User: The target is a putative pre-16S rRNA nuclease from Alphaproteobacteria: MDDRNPTTCDPTPCGNEIEHQNSEDTPDWTPATVKAAVRTGDRLLGIDLGSKTIGLAVSDGLWMSATPLQTIRRTKFSKDVVELLAVVEKYEIRALVLGLPVEMDGTEGKRCQSTRQFMANLKGLGNRLSELPVALWDERLSTAAVQRMMISEMDMSRQKRAEIVDKAAAAYILQGFMDAMGFVR

The starting binder is: SRLRRLRRAYIESFRQFFGEPLSPRTRRRVRRLRSEAAVRRYSEETGLELFYKFALERVLAAQ

Here is the predicted structure of the unmutated complex.
């Protein structure tokens, strides 16, 4: 499905792209390395990647609080990127924190593969998004906990919950990462 | 009292974060918490520690 002609529709041509590129061993960004790469006043963007939505949250310039920002309804990568780039430019984002939906036993399943492919696609764009640090952050339980609380504690309609839960989950992901940044030192 | 401000700020943080309030039942439950430690513990037991942090920041900023 892809070996015959390198379909660049979504991922890089899967036919093993020769790797004339780099990085099969490029280390993931961590709270420590992101903290070293940003300066006071820079903002981070948290991303909760779903199959149909992308939840976004933004940090303050001191990295103390994450705030839900918006939810992008996914259509195709090229269009989703336009919306994401607009957010990055508007808020002058200097690093991305992408939730990694690890299975409860610690293994990476199909959703993690999709998340890593999304990160790889961002890095291949050749625009501002490809230049930003992208850190992965283990999101086990964050989205489920947010969903349960919206149901049991807030009495939200189903449709409103679906639009809000993703950006709220993005805020939980980003907050966890920033808390870990605070422990670096 | 500081406890009263903390409970209020905790409840308000949900409207600020989600654009929607806590349910009346949950608001009543939070208002019955008798110490700051109880508010923190409630937030931890419900997975909502972020809102305790927001509330505490607001209470401390207003001192």
């Amino acid at each position: 499905m892809d070996d015959r002609n390198p379909t660049t529709c979504d991922p890089t041509p899967c036919g093993n792209e020769i790797e004339h590129q780099n990085s099969e061993d490029t280390p993931d960004w961590t709270p420590a390395t992101v903290k070293a790469a940003v300066r006071t006043g820079d903002r981070l963007l948290g991303i909760d990647l779903g199959s149909k939505t992308i939840g976004l949250a933004v940090s303050d310039g001191l990295w103390m609080s994450a705030t839900p920002l918006q939810t992008i309804r996914r259509t195709k990568f090229s269009k989703d990127v336009v919306e994401l780039l607009a957010v990055v430019e508007k808020y002058e984002i200097r690093a991305l924190v992408l939730g990694l939906p690890v299975e409860m036993d610690g293994t990476e399943g199909k959703r993690c593969q999709s998340t890593r492919q999304f990160m790889a696609n961002l890095k291949g764009l050749g625009n501002r998004l490809s230049e930003l640090p992208v850190a992965l952050w283990d999101e086990r339980l964050s989205t489920a906990a947010v969903q349960r609380m919206m149901i049991s504690e807030m009495d939200m309609s189903r449709q409103k919950r679906a639009e809000i839960v993703d950006k709220a989950a993005a805020a939980y992901i980003l907050q966890g990462f920033m808390d870990a940044m605070g422990f670096v030192r | 009292s500081r406890l009263r401000r903390l409970r209020r700020a905790y409840i308000e943080s949900f409207r600020q974060f989600f654009g929607e309030p806590l349910s009346p039942r949950t608001r009543r439950r939070v208002r019955r918490l008798r110490s700051e430690a109880a508010v923190r513990r409630y937030s931890e037991e419900t997975g909502l520690e972020l809102f305790y942090k927001f509330a505490l920041e607001r209470v401390l900023a207003a001192q």

Advisor: All structures and binding changes discussed here are computed predictions, not experimental observations.

User: What do the binder mutations p.Phe17Val and p.Leu22Val do?

Advisor: They shrink residues in helix 1 and the following loop, whose contacts are unknown because the starting binder cannot be placed reliably. The mutant ranks worse. It also lacks a dependable pose, leaving the cause open.

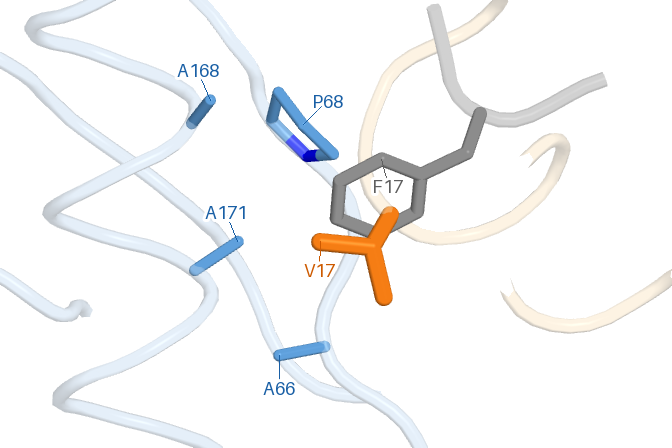
p.Phe17Val near target Ala66, Pro68, Ala168 and Ala171, with the old side chain gray, the new one orange and target residues blue. Dashes in these pictures mark polar contacts in a single prediction; the text counts only contacts that most of the models share.

User: What about p.Ser23Thr, p.Leu48Tyr and p.Leu50Tyr?

Advisor: Ser23 lies in a loop and both leucines in helix 4, all without known partners. This is a poorer predicted binder, with no settled pose to show why.

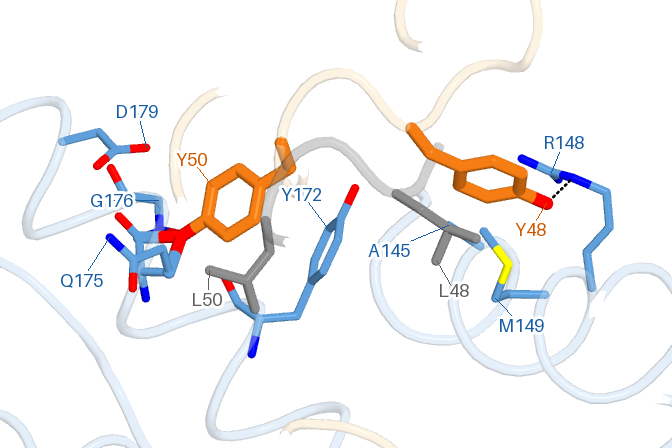
p.Leu48Tyr and p.Leu50Tyr with target Met149, Tyr172, Gln175 and Asp179.

User: And p.Phe17Ser?

Advisor: A small polar group replaces the ring, whose contacts are unknown. The mutant is predicted to bind more weakly, and its placement stays uncertain.

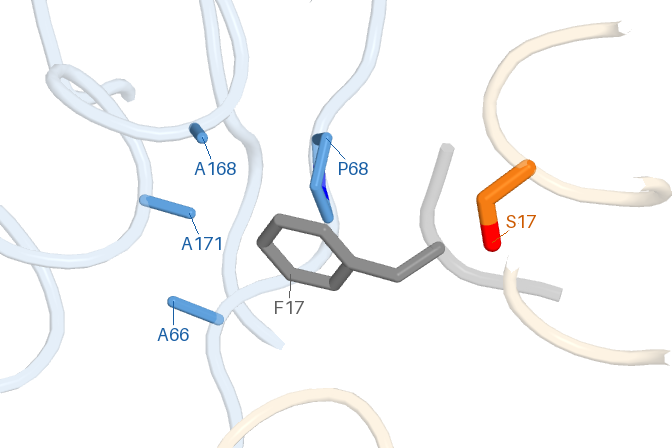
p.Phe17Ser with target Ala66, Pro68, Ala168 and Ala171.

User: How does p.Phe54Ile fare?

Advisor: Phe54, in helix 4, has no established contacts. The ranking hardly moves, and no reliable pose emerges.

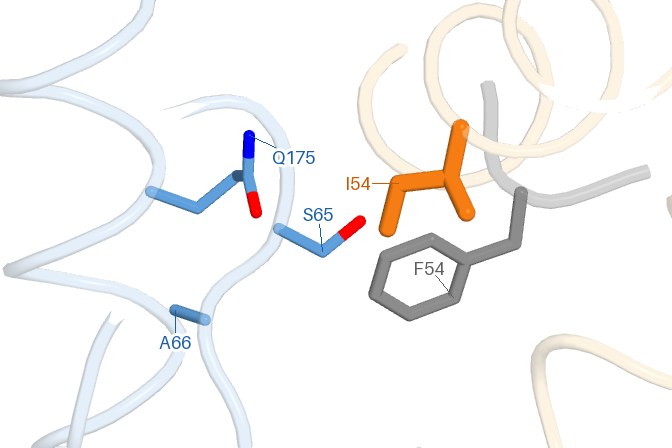
p.Phe54Ile with target Ser65, Ala66 and Gln175.

User: And the same swap in helix 1, p.Phe14Ile?

Advisor: Phe14 has no known partner either. Predicted binding is about the same, and the pose remains unresolved.

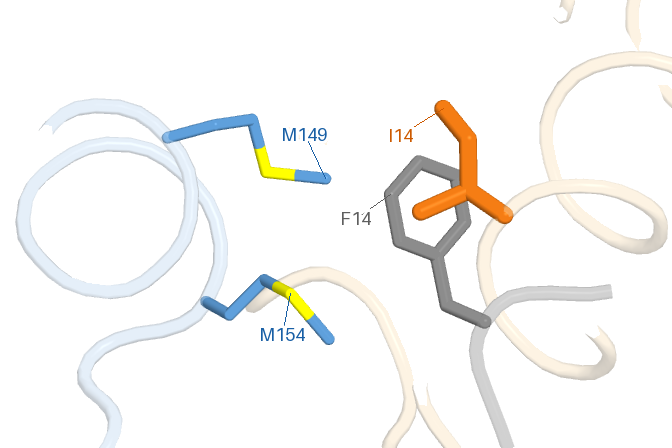
p.Phe14Ile with target Met149 and Met154.

User: What does p.Phe17Ile do?

Advisor: It keeps this unplaced residue hydrophobic but removes its ring. The mutant ranks worse, like the others that drop Phe17 so far, and there are no trustworthy contacts to explain it.

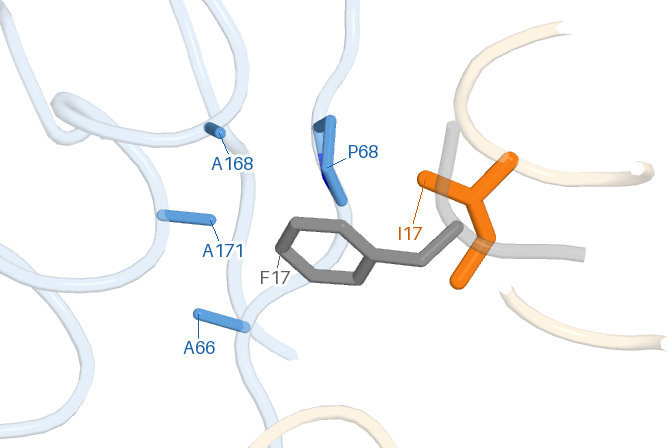
p.Phe17Ile with target Ala66, Pro68, Ala168 and Ala171.

User: What if p.Tyr10Phe, p.Glu49Tyr and p.Phe54Ile are combined?

Advisor: Tyr10 is in helix 1 and the others in helix 4, none with known contacts. The mutant is predicted to bind far more tightly and becomes the template for further mutations. It now has a credible pose. Tyr49 rests against target Gln175 and Asp179, hydrogen bonding to the latter. Ile54 grazes target Ser65 and Ala66, while Phe10 makes no consistent contact. Replacing an acid with a hydrogen-bond donor beside an aspartate plausibly helps, but Tyr49 is not tested alone.

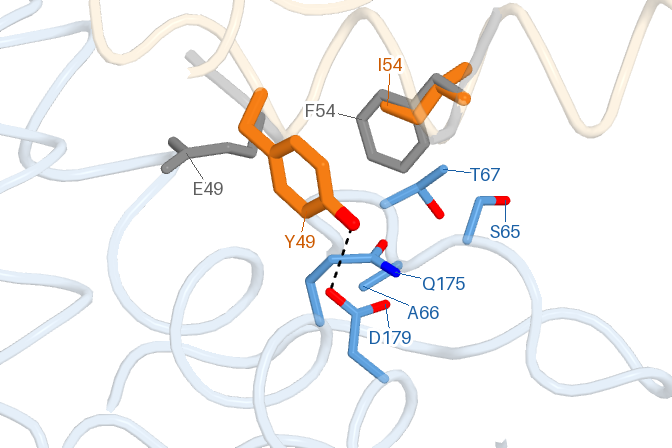
p.Phe54Ile and p.Glu49Tyr with target Ser65, Ala66, Thr67, Gln175 and Asp179, the earlier binder overlaid on the mutant's pose.

User: What about p.Ile54Leu?

Advisor: Ile54 only brushes target Ser65 and Ala66. Its isomer gives a poorer predicted binder. Leu54 also skims target Thr67, while binder Phe17 and Phe18 shift: Phe17 takes over target Lys167 and Ala168, and Phe18 meets target Met149. The different branching may alter how the binder sits.

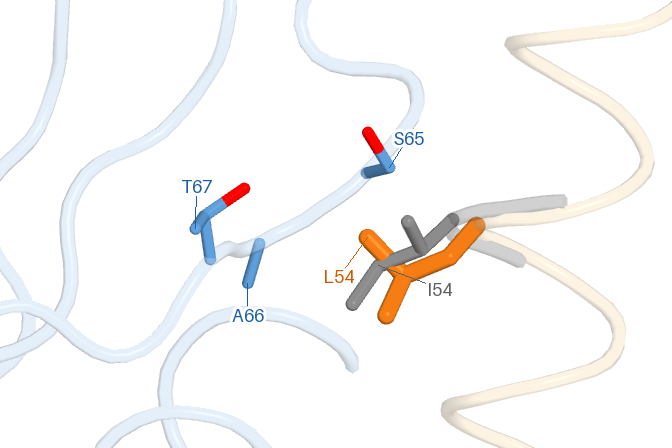
p.Ile54Leu with target Ser65, Ala66 and Thr67.

User: And p.Glu57Thr?

Advisor: Glu57, in helix 4, lies against target Met64 and Ser65, close to the like charge of target Asp60. The mutant ranks better and is the new template. Thr57 hydrogen bonds to target Ser65, and binder Phe18 gains contact with target Met149. A neutral hydroxyl probably relieves repulsion while suiting the serine.

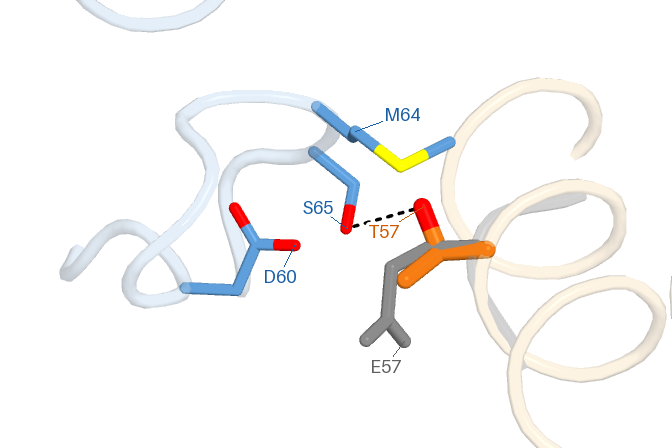
p.Glu57Thr with target Asp60, Met64 and Ser65.

User: What happens with p.Phe17Ser plus p.Leu50Val?

Advisor: Phe17 contacts target Thr67 and Pro68. Leu50 contacts target Ala66, Pro68, Ala171 and Tyr172, with a backbone hydrogen bond to that tyrosine. The pair is predicted to bind more tightly, and both are carried forward. Ser17 keeps target Pro68, and Val50 nestles against target Ala171, Tyr172 and Gln175. Binder Phe51, Lys53 and Ile54 gain packing on target Pro68, Ser65 and Ala66 respectively, though Phe18 leaves target Met149. Less bulk may let helix 4 settle closer. Neither mutation can take the credit, and Ser17 alone ranks worse in the starting binder, so context may matter.

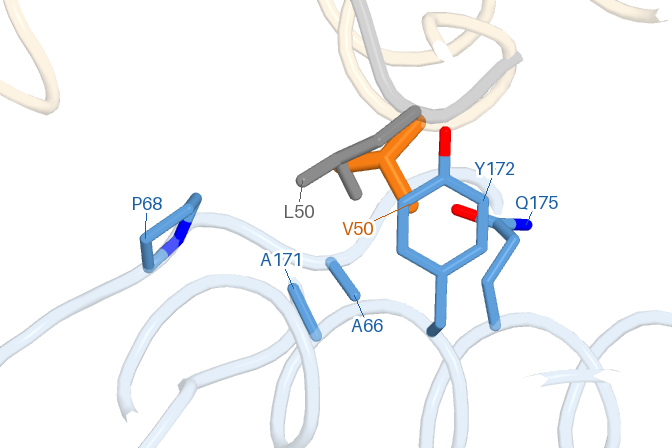
p.Leu50Val with target Ala66, Pro68, Ala171, Tyr172 and Gln175.

User: How about p.Ile54Asn?

Advisor: Ile54 now sits against Ala66 and Thr67 on a target strand. Weaker binding is predicted. Asn54 hydrogen bonds to both, but binder Phe51 leaves target Pro68, Thr57 leaves target Met64, and Leu48 loses its backbone bond to target Tyr172. The new bonds apparently do not repay these losses and the cost of shedding water from an amide.

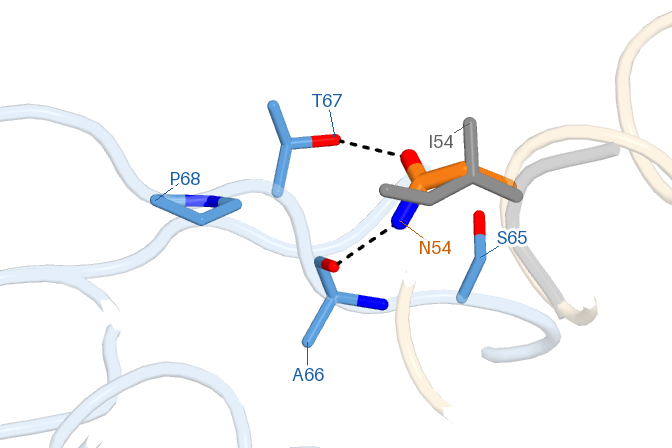
p.Ile54Asn with target Ser65, Ala66, Thr67 and Pro68.

User: And p.Tyr49Phe?

Advisor: Tyr49 leans on target Gln175 and hydrogen bonds to target Asp179 and, through its backbone, Tyr172. Without the hydroxyl, the design ranks worse. Phe49 keeps the packing but neither bond, and binder Leu48 also loses its bond to target Tyr172. The hydroxyl likely helps anchor this end of helix 4.

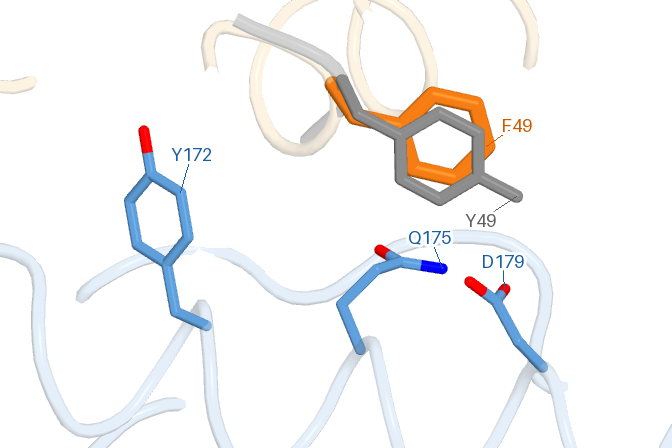
p.Tyr49Phe with target Tyr172, Gln175 and Asp179.

User: What does p.Glu20His do?

Advisor: Glu20, in a loop, lightly touches target Ser157 and Lys160. Predicted binding is essentially unchanged, so the template stays. His20 lies against target Met156 and Lys160, but this extra packing seems to add little.

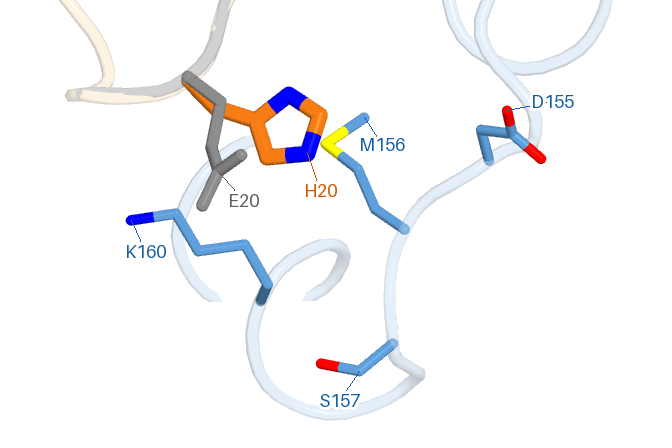
p.Glu20His with target Asp155, Met156, Ser157 and Lys160.

User: And next door, p.Pro21Leu?

Advisor: Pro21 makes no lasting target contact. The mutant is a poorer predicted binder. Leu21 just reaches target Met156, while binder Phe18 loses target Pro68. Proline's rigidity may hold the loop in a shape that positions Phe18.

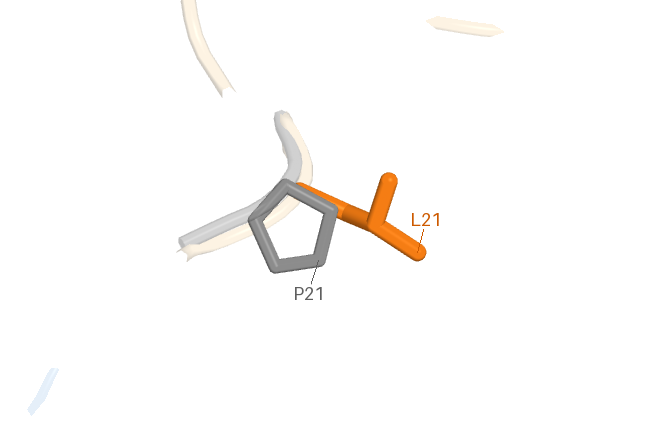
p.Pro21Leu, with no target residue near enough to draw.

User: What about p.Leu48Ala with p.Leu60Tyr?

Advisor: Both are in helix 4. Leu48 contacts target Met149 and bonds through its backbone to target Tyr172, while Leu60 grazes target Met64. Together they are predicted to bind more weakly. Tyr60 packs against that Met64, but Ala48 retains only faint contacts. Binder Phe14 and Phe18 gain methionine contacts, while Ser23 loses its hydrogen bonds to target Glu153. Losing leucine's hydrophobic bulk is a plausible cause, though the two effects cannot be separated.

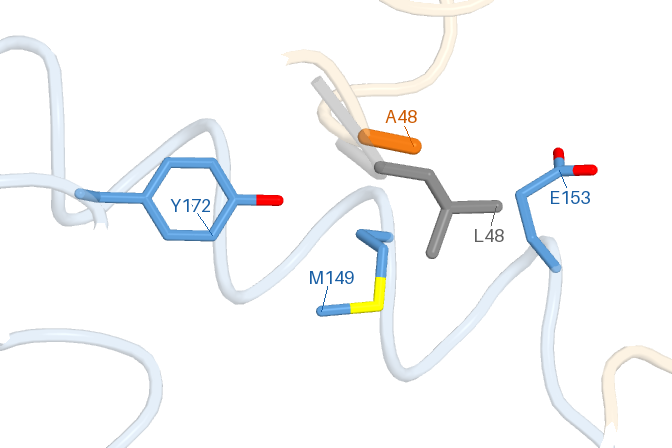
p.Leu48Ala with target Met149, Glu153 and Tyr172.

User: And p.Pro21Tyr, p.Pro24Leu and p.Val50Ala together?

Advisor: Neither Pro21 nor Pro24, in helix 2, steadily touches the target, whereas Val50 contacts target Ala171, Tyr172 and Gln175. This mutant ranks far worse. It can no longer be placed reliably. Removing two prolines may loosen the binder, and alanine may underfill the valine's site, but neither explanation is isolated.

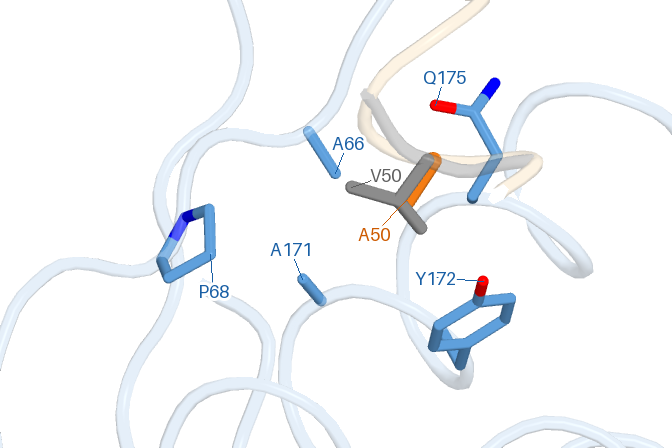
p.Val50Ala overlaid on the template's pose, with target Ala66, Pro68, Ala171, Tyr172 and Gln175.

User: How do p.Glu20Asp and p.Val50Ile fare?

Advisor: Glu20 skims target Ser157 and Lys160, and Val50 rests on target Ala171, Tyr172 and Gln175. The mutant ranks about level with the template, which is retained. Asp20 contacts target Lys160. Ile50 adds target Pro68 while binder Phe51 loses it, so the changes may cancel.

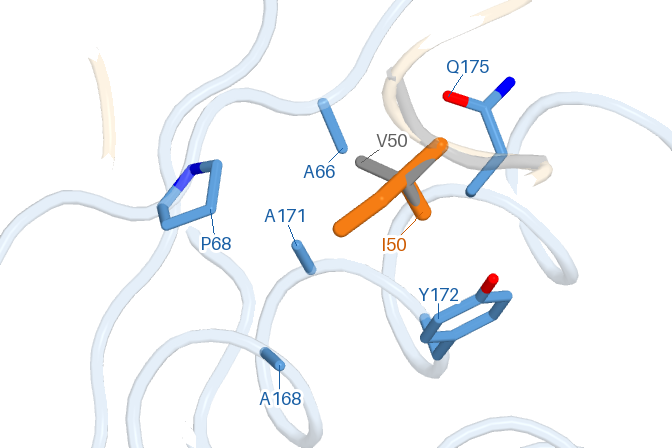
p.Val50Ile with target Ala66, Pro68, Ala168, Ala171, Tyr172 and Gln175.

User: Which design is best overall?

Advisor: The template carrying p.Tyr10Phe, p.Phe17Ser, p.Glu49Tyr, p.Leu50Val, p.Phe54Ile and p.Glu57Thr has a confidently modelled interface and ranks far better than the start. Its sequence is: SRLRRLRRAFIESFRQSFGEPLSPRTRRRVRRLRSEAAVRRYSEETGLYVFYKIALTRVLAAQ

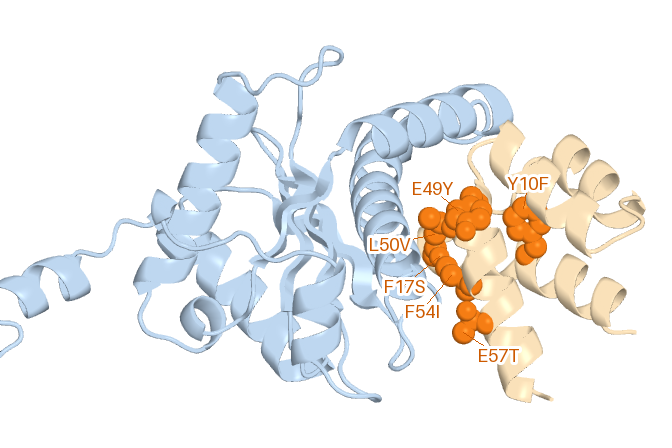
The whole complex, with the target pale blue, the binder pale orange and side chains that differ from the start as orange spheres.

User: What does this target want from a binder?

Advisor: The predictions favor an interface carried mainly by binder helix 4. They favor Leu48 against target Met149, a tyrosine at 49 bonding to target Asp179, and a compact branched residue at 50 against target Ala171 and Tyr172. Isoleucine suits position 54, beside the target strand, and a small neutral hydroxyl suits 57, beside target Ser65.

Other modelled contacts, not tested individually, support these. Binder Phe18 lies against target Pro68, Ile164, Lys167 and Ala168, and Phe51 against target Pro68. Binder Lys53 forms a salt bridge with target Asp179, and Ser23 and Thr26 hydrogen bond to target Glu153.

The predictions disfavor an acid near target Asp60 and probably near Asp179. They also argue against removing the binder's Tyr49 hydroxyl, putting leucine or asparagine at 54, or replacing Pro21, even though it makes no steady target contact.